The starting design is a nanobody that rests all three CDR loops against a largely aromatic patch, edged with charged residues, on yeast Bud emergence protein 1.

Target sequence: GPLGSLYAIVLYDFKAEKADELTTYVGENLFICAHHNCEWFIAKPIGRLGGPGLVPVGFVSIIDIATGYATGNDVIEDIKSVNLPTVQEWKSNIARYKASNISLGSVE

Starting nanobody: EVQLVESGGGLVQAGGSLGLSCSASGLPNPPIRMGWYRQAPGKQREFVARIALDGSTEYADTVKGRFTISRDNAKNTVYLQMNSLKPEDTAVYYCSSLTLRDDEYWGQGTLVTVSS

The predicted pose of the binder on its target:
Amino acid sequence: GPLGSLYAIVLYDFKAEKADELTTYVGENLFICAHHNCEWFIAKPIGRLGGPGLVPVGFVSIIDIATGYATGNDVIEDIKSVNLPTVQEWKSNIARYKASNISLGSVE
Amino acid sequence: EVQLVESGGGLVQAGGSLGLSCSASGLPNPPIRMGWYRQAPGKQREFVARIALDGSTEYADTVKGRFTISRDNAKNTVYLQMNSLKPEDTAVYYCSSLTLRDDEYWGQGTLVTVSS
């Protein structure tokens, strides 16, 4: 089926410790593209350059676009609600897009 | 190097109060959980209290209503306010920290002695 995405706000500063991680700052808005074992999100900052990269799920709050407030759901519920892909599914879709003429940056 | 350093231990009369603190250094990100355990002479180490990054808390039944845990995320410091102390609270108190990568760190402990 079609692959979804989520929006999040950063709750705590996160300092990247590995090359595939994304440093984020409290109050930032993120576009969420994928998850790894419901423990990490692949995220891209909104309003600045950077990413995509990994951020811990516990450092962000998923935003319900319709209300503008935090969903308040368990992270698994939010992932299922939009069919958020796994990292592997997301990478597979990027490979197909690259083969068709689109590059998505450094996280592959 | 990650270091957890406890302070605030000492001798106190039964019914008294004592505050412990523990500072964590060498962590690039705040621990997802910090807590206190204690070990009395000749006994196994036991859970006392823990606090998550979001502020939620958990206490051992033996200390509920008497002890209060809190944390200062900016300082990576956890506190334990101990009120209505009993001789049974006499122990070495250890600070613990769990990182977002599931690494667990422990302090060297601070001694609390509650005399009758």

Numbering runs sequentially along each chain, without an antibody scheme. In CDR1, Pro28 touches target Glu17 and Pro30 touches target Phe59. Between them, Asn29 lies against target Phe14 and Phe59 and hydrogen bonds to Glu17 and the Lys15 backbone. In CDR2, Leu53 meets target Tyr12 and Phe59. In CDR3, Leu100 sits among target Phe14, Trp40 and Phe59, while Arg101 leans on target Trp40 and forms salt bridges with Glu17 and Glu21, close to the like-charged Lys18.

All structures here are models, so every effect on binding is a prediction. Each design is compared with the template, the best design up to that point, and all mutations are in the nanobody.

## Positions 29, 32 and 101

What comes of tyrosine in place of Asn29, lysine in place of Ile32 and tyrosine in place of Arg101? Asn29 and Arg101 both bond to target Glu17, while Ile32 has no steady contact. Computed binding goes down sharply, with no reliable pose. Losing polar bonds from both loops may be responsible.

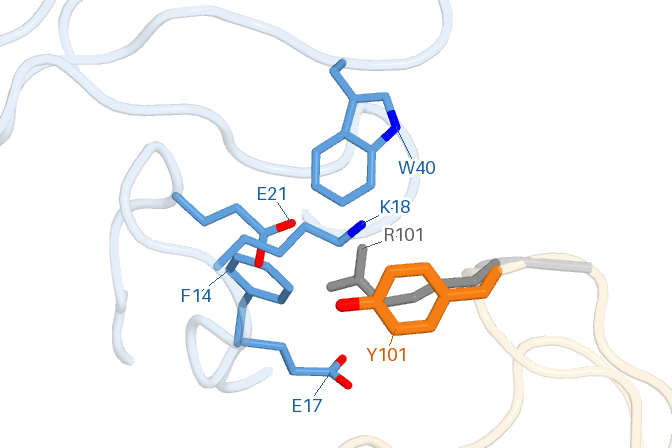
Tyrosine (orange) in place of Arg101 (gray), overlaid on the template pose near target Glu17, Glu21 and Trp40 (blue). Each close-up shows one of several predicted models, with close polar atoms joined by dashes; some don't hold up in repeat predictions, and the text doesn't count them.

## Positions 29, 53 and 102

How does isoleucine in place of both Asn29 and Leu53 fare, with glycine in place of Asp102? The first two share target Phe59, and Asp102 makes no lasting contact. The predicted loss is large, and placement is uncertain. Isoleucine lacks asparagine's hydrogen-bonding amide, one possible cause.

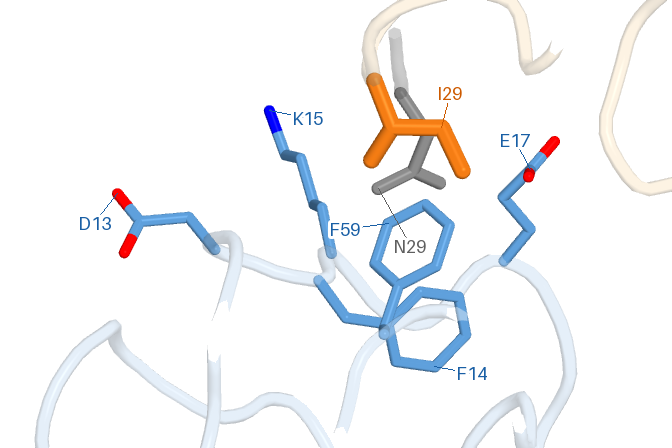
Isoleucine in place of Asn29, overlaid on the template pose near target Phe14, Lys15 and Glu17.

## Positions 52 and 54

What about lysine in place of Ala52 and asparagine in place of Asp54? Ala52 has no steady partner, and Asp54 only grazes target Tyr12. The pair is expected to enhance affinity, and this design becomes the template. Neither position gains contacts, though neighboring Leu53 now shows a backbone hydrogen bond to target Tyr12. Added positive charge might suit this site's acidic residues, but the cause is unclear.

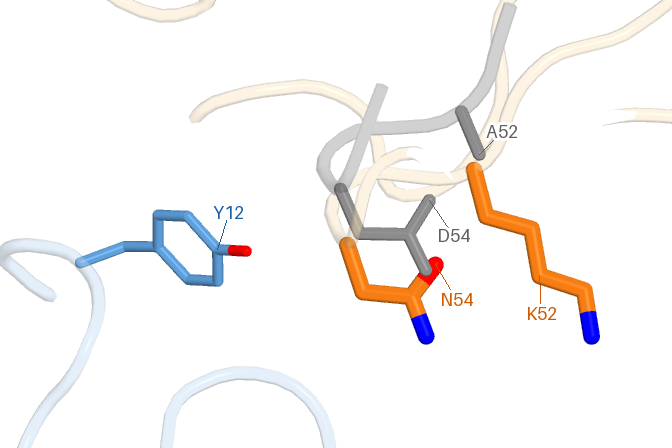
Lysine in place of Ala52 and asparagine in place of Asp54, with target Tyr12.

## Positions 53, 54 and 101

Can the interface take phenylalanine in place of Leu53 and tyrosine in place of both Asn54 and Arg101? Leu53 and, faintly, Asn54 touch target Tyr12, while Arg101 pairs with the target's glutamates. The set is predicted to be very damaging, and no dependable pose emerges. The rings may crowd the site, and tyrosine cannot form salt bridges.

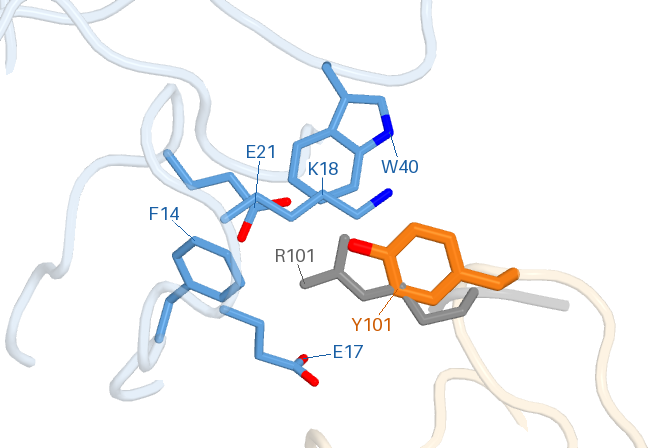
Tyrosine in place of Arg101, overlaid on the template pose near target Glu17, Glu21 and Trp40.

## Position 32

Does leucine in place of Ile32 matter? The isoleucine just brushes target Phe59. This mutation alone brings a large predicted loss and leaves the pose in doubt. So faint a contact does not explain it, although isoleucine's branching may help shape CDR1.

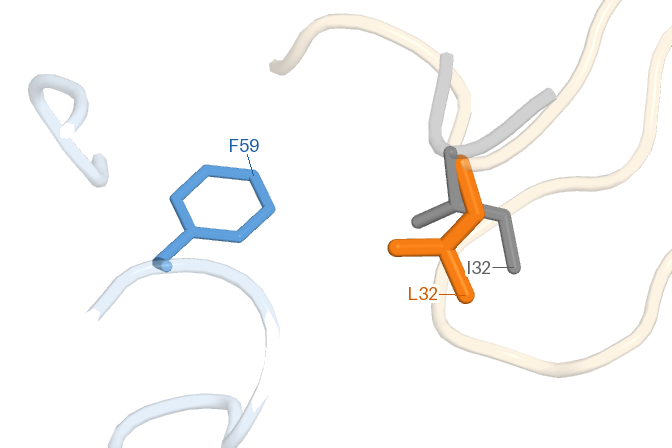
Leucine in place of Ile32, with target Phe59.

## Positions 29, 54 and 101

What follows from aspartate in place of Asn29, methionine in place of Asn54 and tyrosine in place of Arg101? Asn29 and Arg101 hold target Glu17, and Asn54 skims target Tyr12. Computed binding falls steeply, without a trustworthy pose. Aspartate could repel Glu17 just as arginine's compensating charge disappears.

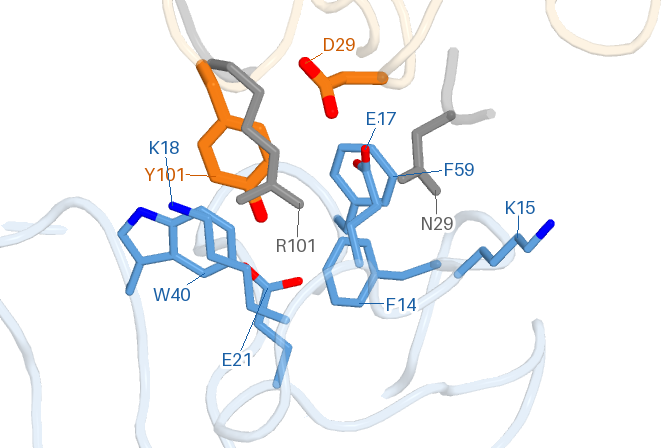
Aspartate in place of Asn29 and tyrosine in place of Arg101, overlaid on the template pose near target Lys15, Glu17 and Glu21.

## Positions 30 and 101

How does the design respond to tryptophan in place of Pro30 and serine in place of Arg101? Pro30 rests on target Phe59, and Arg101 reaches target Glu17, Glu21 and Trp40. The pair is expected to reduce affinity greatly, and the model finds no convincing pose. Removing proline may loosen CDR1, while serine is probably too short to reach arginine's partners.

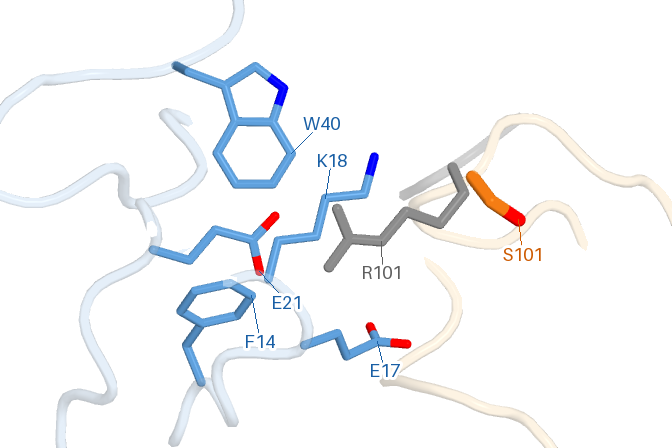
Serine in place of Arg101, overlaid on the template pose near target Glu17, Glu21 and Trp40.

## Positions 28, 31 and 103

What happens with isoleucine in place of Pro28, alanine in place of Pro31 and arginine in place of Asp103? Only Pro28 has a steady contact, with target Glu17. The result is a predicted gain, and all three mutations pass into the template. Ile28 touches target Lys15 as well as Glu17, Leu100 picks up target Pro56, and Asn29 stops packing against Lys15. Ala31 and Arg103 have no steady partners. Extra packing or the more positive charge may help, but no single mutation can be credited.

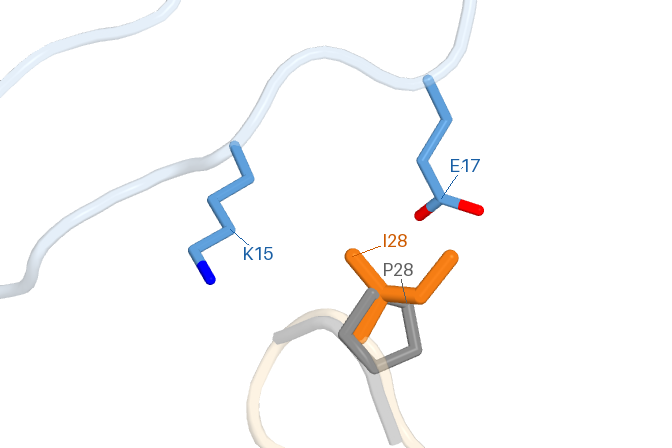
Isoleucine in place of Pro28, with target Lys15 and Glu17.

## Positions 29 and 52

What do valine in place of Asn29 and threonine in place of Lys52 do? Asn29 bonds to target Lys15 and Glu17, whereas Lys52 has no regular contact. Computed binding drops far, and the pose is unresolved. Valine's inability to make those side-chain bonds may contribute.

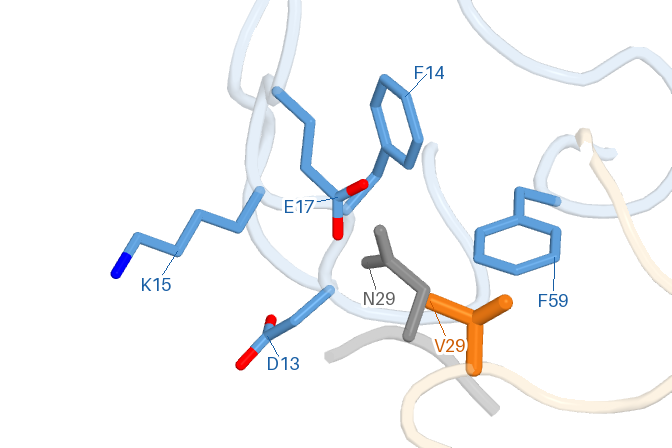
Valine in place of Asn29, with target Phe14, Lys15 and Glu17.

## Positions 53, 101 and 102

How about tyrosine in place of Leu53, threonine in place of Arg101 and glutamate in place of Asp102? Leu53 meets target Tyr12 and Phe59, Arg101 bridges the target's glutamates, and Asp102 lacks a steady partner. A large loss is predicted, with no secure pose. Added bulk at 53 and shorter reach at 101 are both plausible causes.

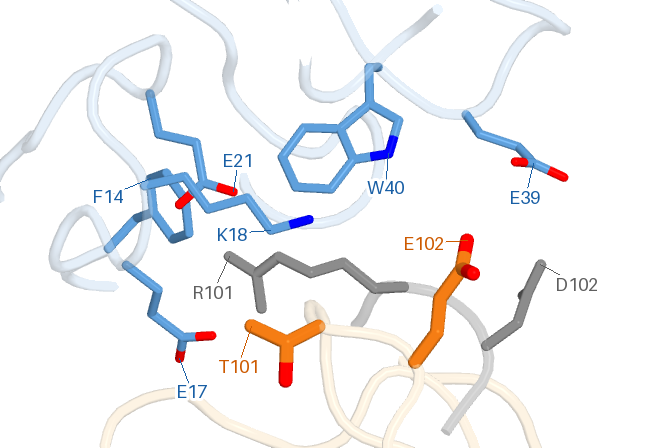
Threonine in place of Arg101 and glutamate in place of Asp102, with target Glu17, Glu21 and Trp40.

## Positions 28, 53 and 54

What is the effect of alanine in place of Ile28, lysine in place of Leu53 and leucine in place of Asn54? Ile28 touches target Lys15 and Glu17, and the other two sit by target Tyr12. The combination is predicted to be highly damaging, and its placement is unreliable. Alanine offers less surface, and lysine brings charge to an aromatic patch that may prefer hydrocarbon.

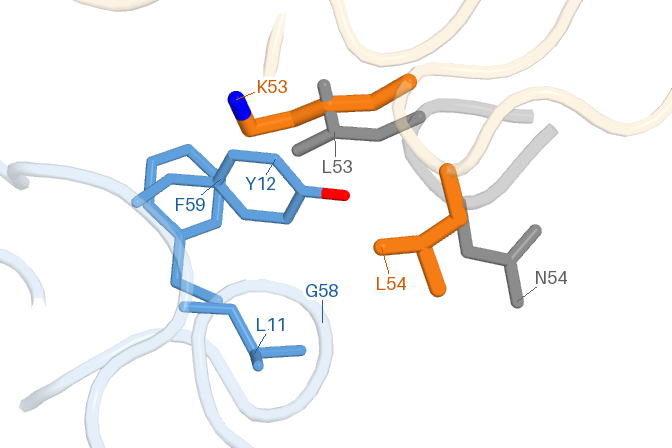
Lysine in place of Leu53 and leucine in place of Asn54, with target Tyr12 and Phe59.

## Positions 53 and 100

What if there is glycine in place of Leu53 and tyrosine in place of Leu100? Both leucines touch target Phe59, and Leu100 also meets target Phe14, Trp40 and Pro56. Computed binding goes down heavily, with no settled pose. Glycine removes side-chain packing, and tyrosine may fit poorly among the target's rings.

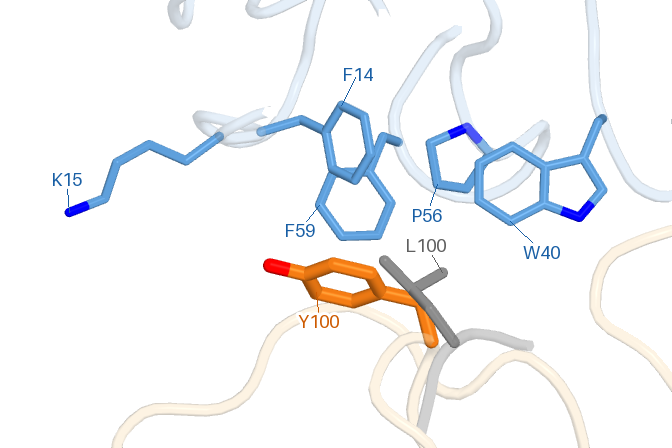
Tyrosine in place of Leu100, with target Phe14, Trp40, Pro56 and Phe59.

## Positions 29, 30 and 53

Where do glutamine in place of Asn29, leucine in place of Pro30 and valine in place of Leu53 lead? All three original residues touch target Phe59. The design is expected to reduce affinity substantially. Gln29 keeps asparagine's contacts, and Arg103 gains a salt bridge to target Glu17. However, Leu30 shifts to target Tyr12, and both Val53 and Leu100 lose Phe59. Uncovering that ring probably outweighs the new bridge.

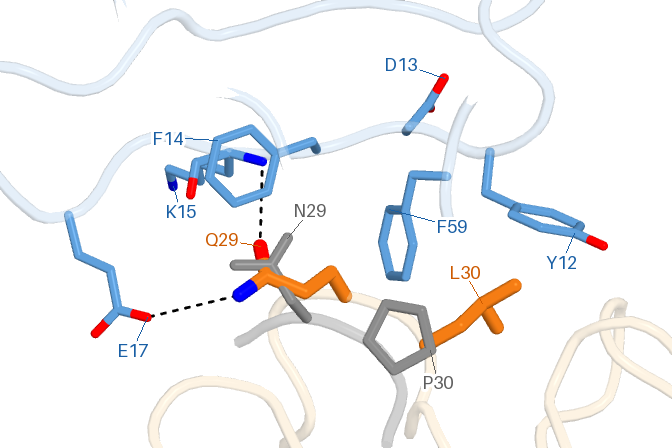
Glutamine in place of Asn29 and leucine in place of Pro30, with target Tyr12, Glu17 and Phe59.

## Positions 29 and 30

Does tryptophan in place of Asn29 suit the site, alongside leucine in place of Pro30? Both original residues lie against target Phe59, and Asn29 adds hydrogen bonds. The predicted loss is severe, and the pose doubtful. The larger side chains may not fit where CDR1 meets the target.

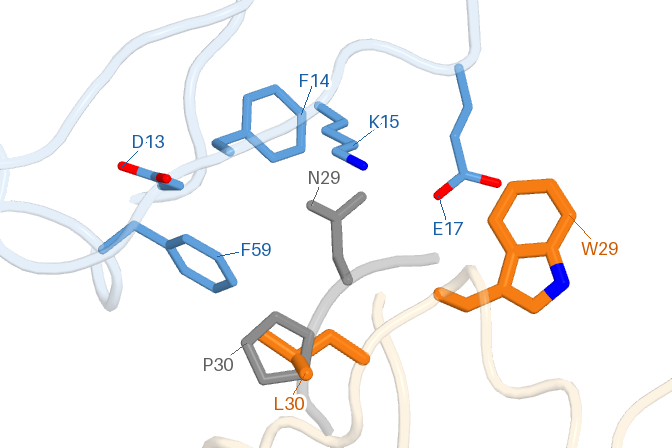
Tryptophan in place of Asn29 and leucine in place of Pro30, overlaid on the template pose near target Phe14 and Phe59.

## Positions 29, 53 and 101

What results from tyrosine in place of Asn29, methionine in place of Leu53 and glutamate in place of Arg101? The first two touch target Phe59, and Arg101 pairs with target Glu17 and Glu21. Computed binding plunges, with no credible pose. Glutamate facing these acids is likely repelled, though the other mutations may contribute.

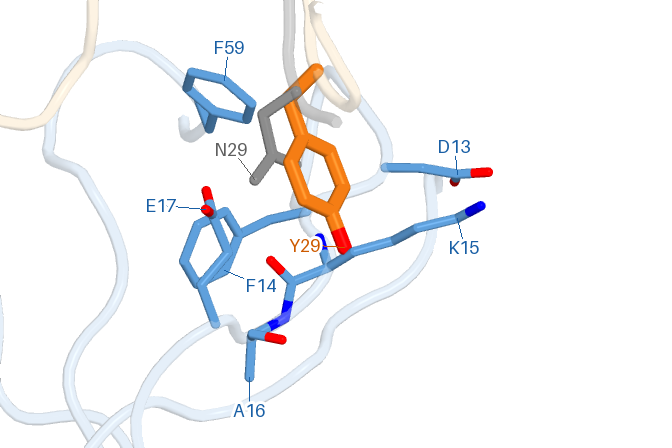
Tyrosine in place of Asn29, overlaid on the template pose near target Phe14, Lys15 and Glu17.

## Positions 28 and 100

How do methionine in place of Ile28 and arginine in place of Leu100 perform? Ile28 lies along target Lys15 and Glu17, and Leu100 nestles among the target's rings. They are expected to reduce affinity markedly, and the pose is uncertain. Burying a charge in that hydrophobic patch is probably costly.

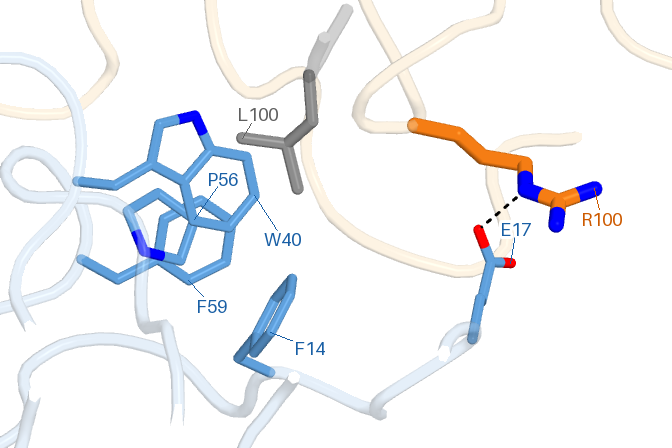
Arginine in place of Leu100, with target Phe14, Trp40 and Phe59.

## Positions 100 and 101

What changes with glycine in place of Leu100 and lysine in place of Arg101? Both original residues touch target Trp40, and Arg101 also supplies salt bridges. Computed binding goes down. Gly100 only skims target Glu21 and Trp40, while Lys101 lies against target His36 and Trp40 without the bridges. Ile32 picks up target Trp40 and Pro56, Arg103 touches target Glu17, and Asn29 loses target Phe59. This rearrangement apparently cannot replace what is lost.

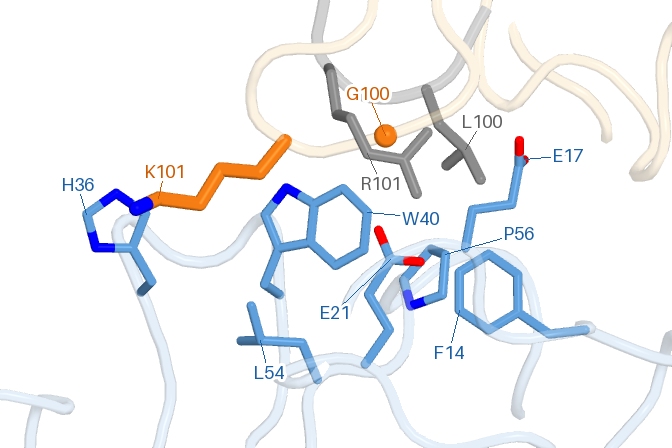
Glycine in place of Leu100 and lysine in place of Arg101, with target Glu21, His36 and Trp40.

## Position 101

What does histidine in place of Arg101 do alone? Arginine touches target Trp40 and pairs with Glu17 and Glu21, but sits near the target's positive Lys18. The mutation is predicted to be advantageous and joins the template. His101 packs against target Glu17, Lys18 and Trp40 and hydrogen bonds to Glu21. A compact, mostly neutral ring may keep a polar link while avoiding repulsion from Lys18.

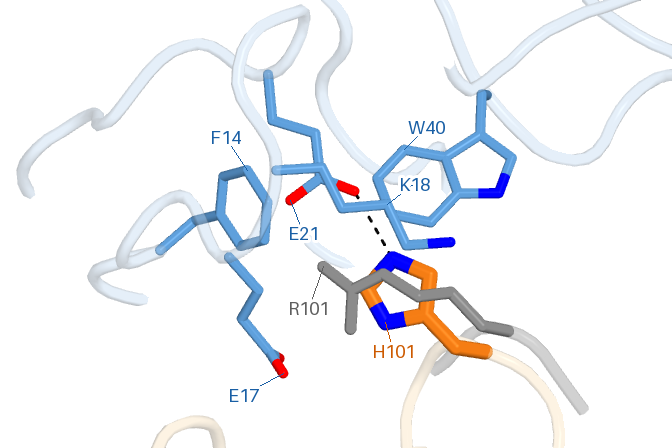
Histidine in place of Arg101, with target Glu17, Lys18, Glu21 and Trp40.

## Positions 29 and 53

How does tyrosine in place of Asn29 combine with threonine in place of Leu53? Asn29 bonds to target Lys15 and Glu17, and Leu53 covers target Tyr12 and Phe59. A large predicted loss follows, with no reliable pose. Tyrosine may disrupt the hydrogen bonds, while threonine offers less hydrophobic surface.

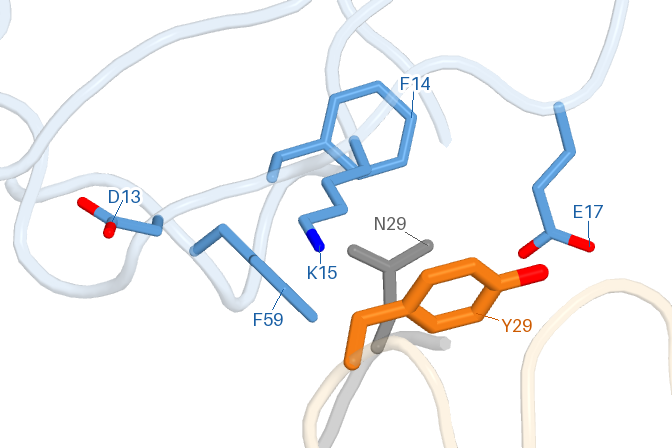
Tyrosine in place of Asn29, overlaid on the template pose near target Phe14, Lys15 and Glu17.

## What the predictions favor

The best design carries Ile28, Ala31, Lys52, Asn54, His101 and Arg103. Its predicted binding is far stronger than the start's, and its modeled interface is confident, with Arg103 now forming a salt bridge to target Glu17.

Best nanobody: EVQLVESGGGLVQAGGSLGLSCSASGLINPAIRMGWYRQAPGKQREFVARIKLNGSTEYADTVKGRFTISRDNAKNTVYLQMNSLKPEDTAVYYCSSLTLHDREYWGQGTLVTVSS

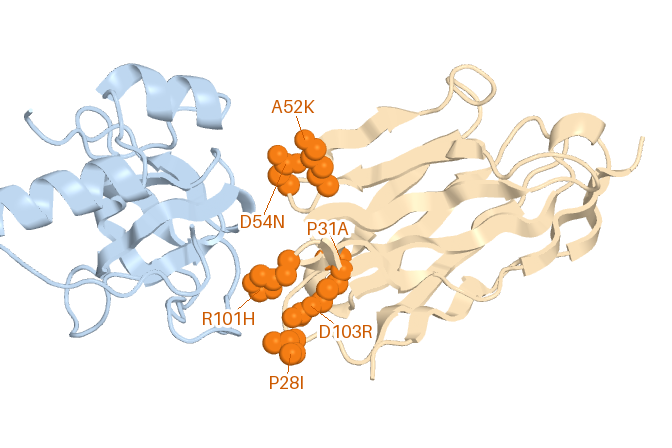
The whole final complex, with the target pale blue, the nanobody pale orange and side chains that differ from the start as orange spheres.

The predictions favor compact hydrophobic side chains over the target's aromatic patch: Pro30 on Phe59, Leu53 on Tyr12 and Phe59, and Leu100 among Phe14, Trp40, Pro56 and Phe59. At the charged edge, they favor the small amide of Asn29 for bonding to target Glu17 and the Lys15 backbone, with Ile28 packed alongside. At 101, histidine is preferred to arginine, probably because it bonds to target Glu21 while tolerating Lys18.

They argue against uncovering target Phe59, placing acids opposite its glutamates, or replacing the binder's Asn29, Leu53 or Leu100 with bulky, charged or much smaller residues. Most of that evidence comes from combined mutations with uncertain poses, so individual blame is tentative. Ile32 is best kept despite its faint contact, since even leucine there is predicted to be very damaging.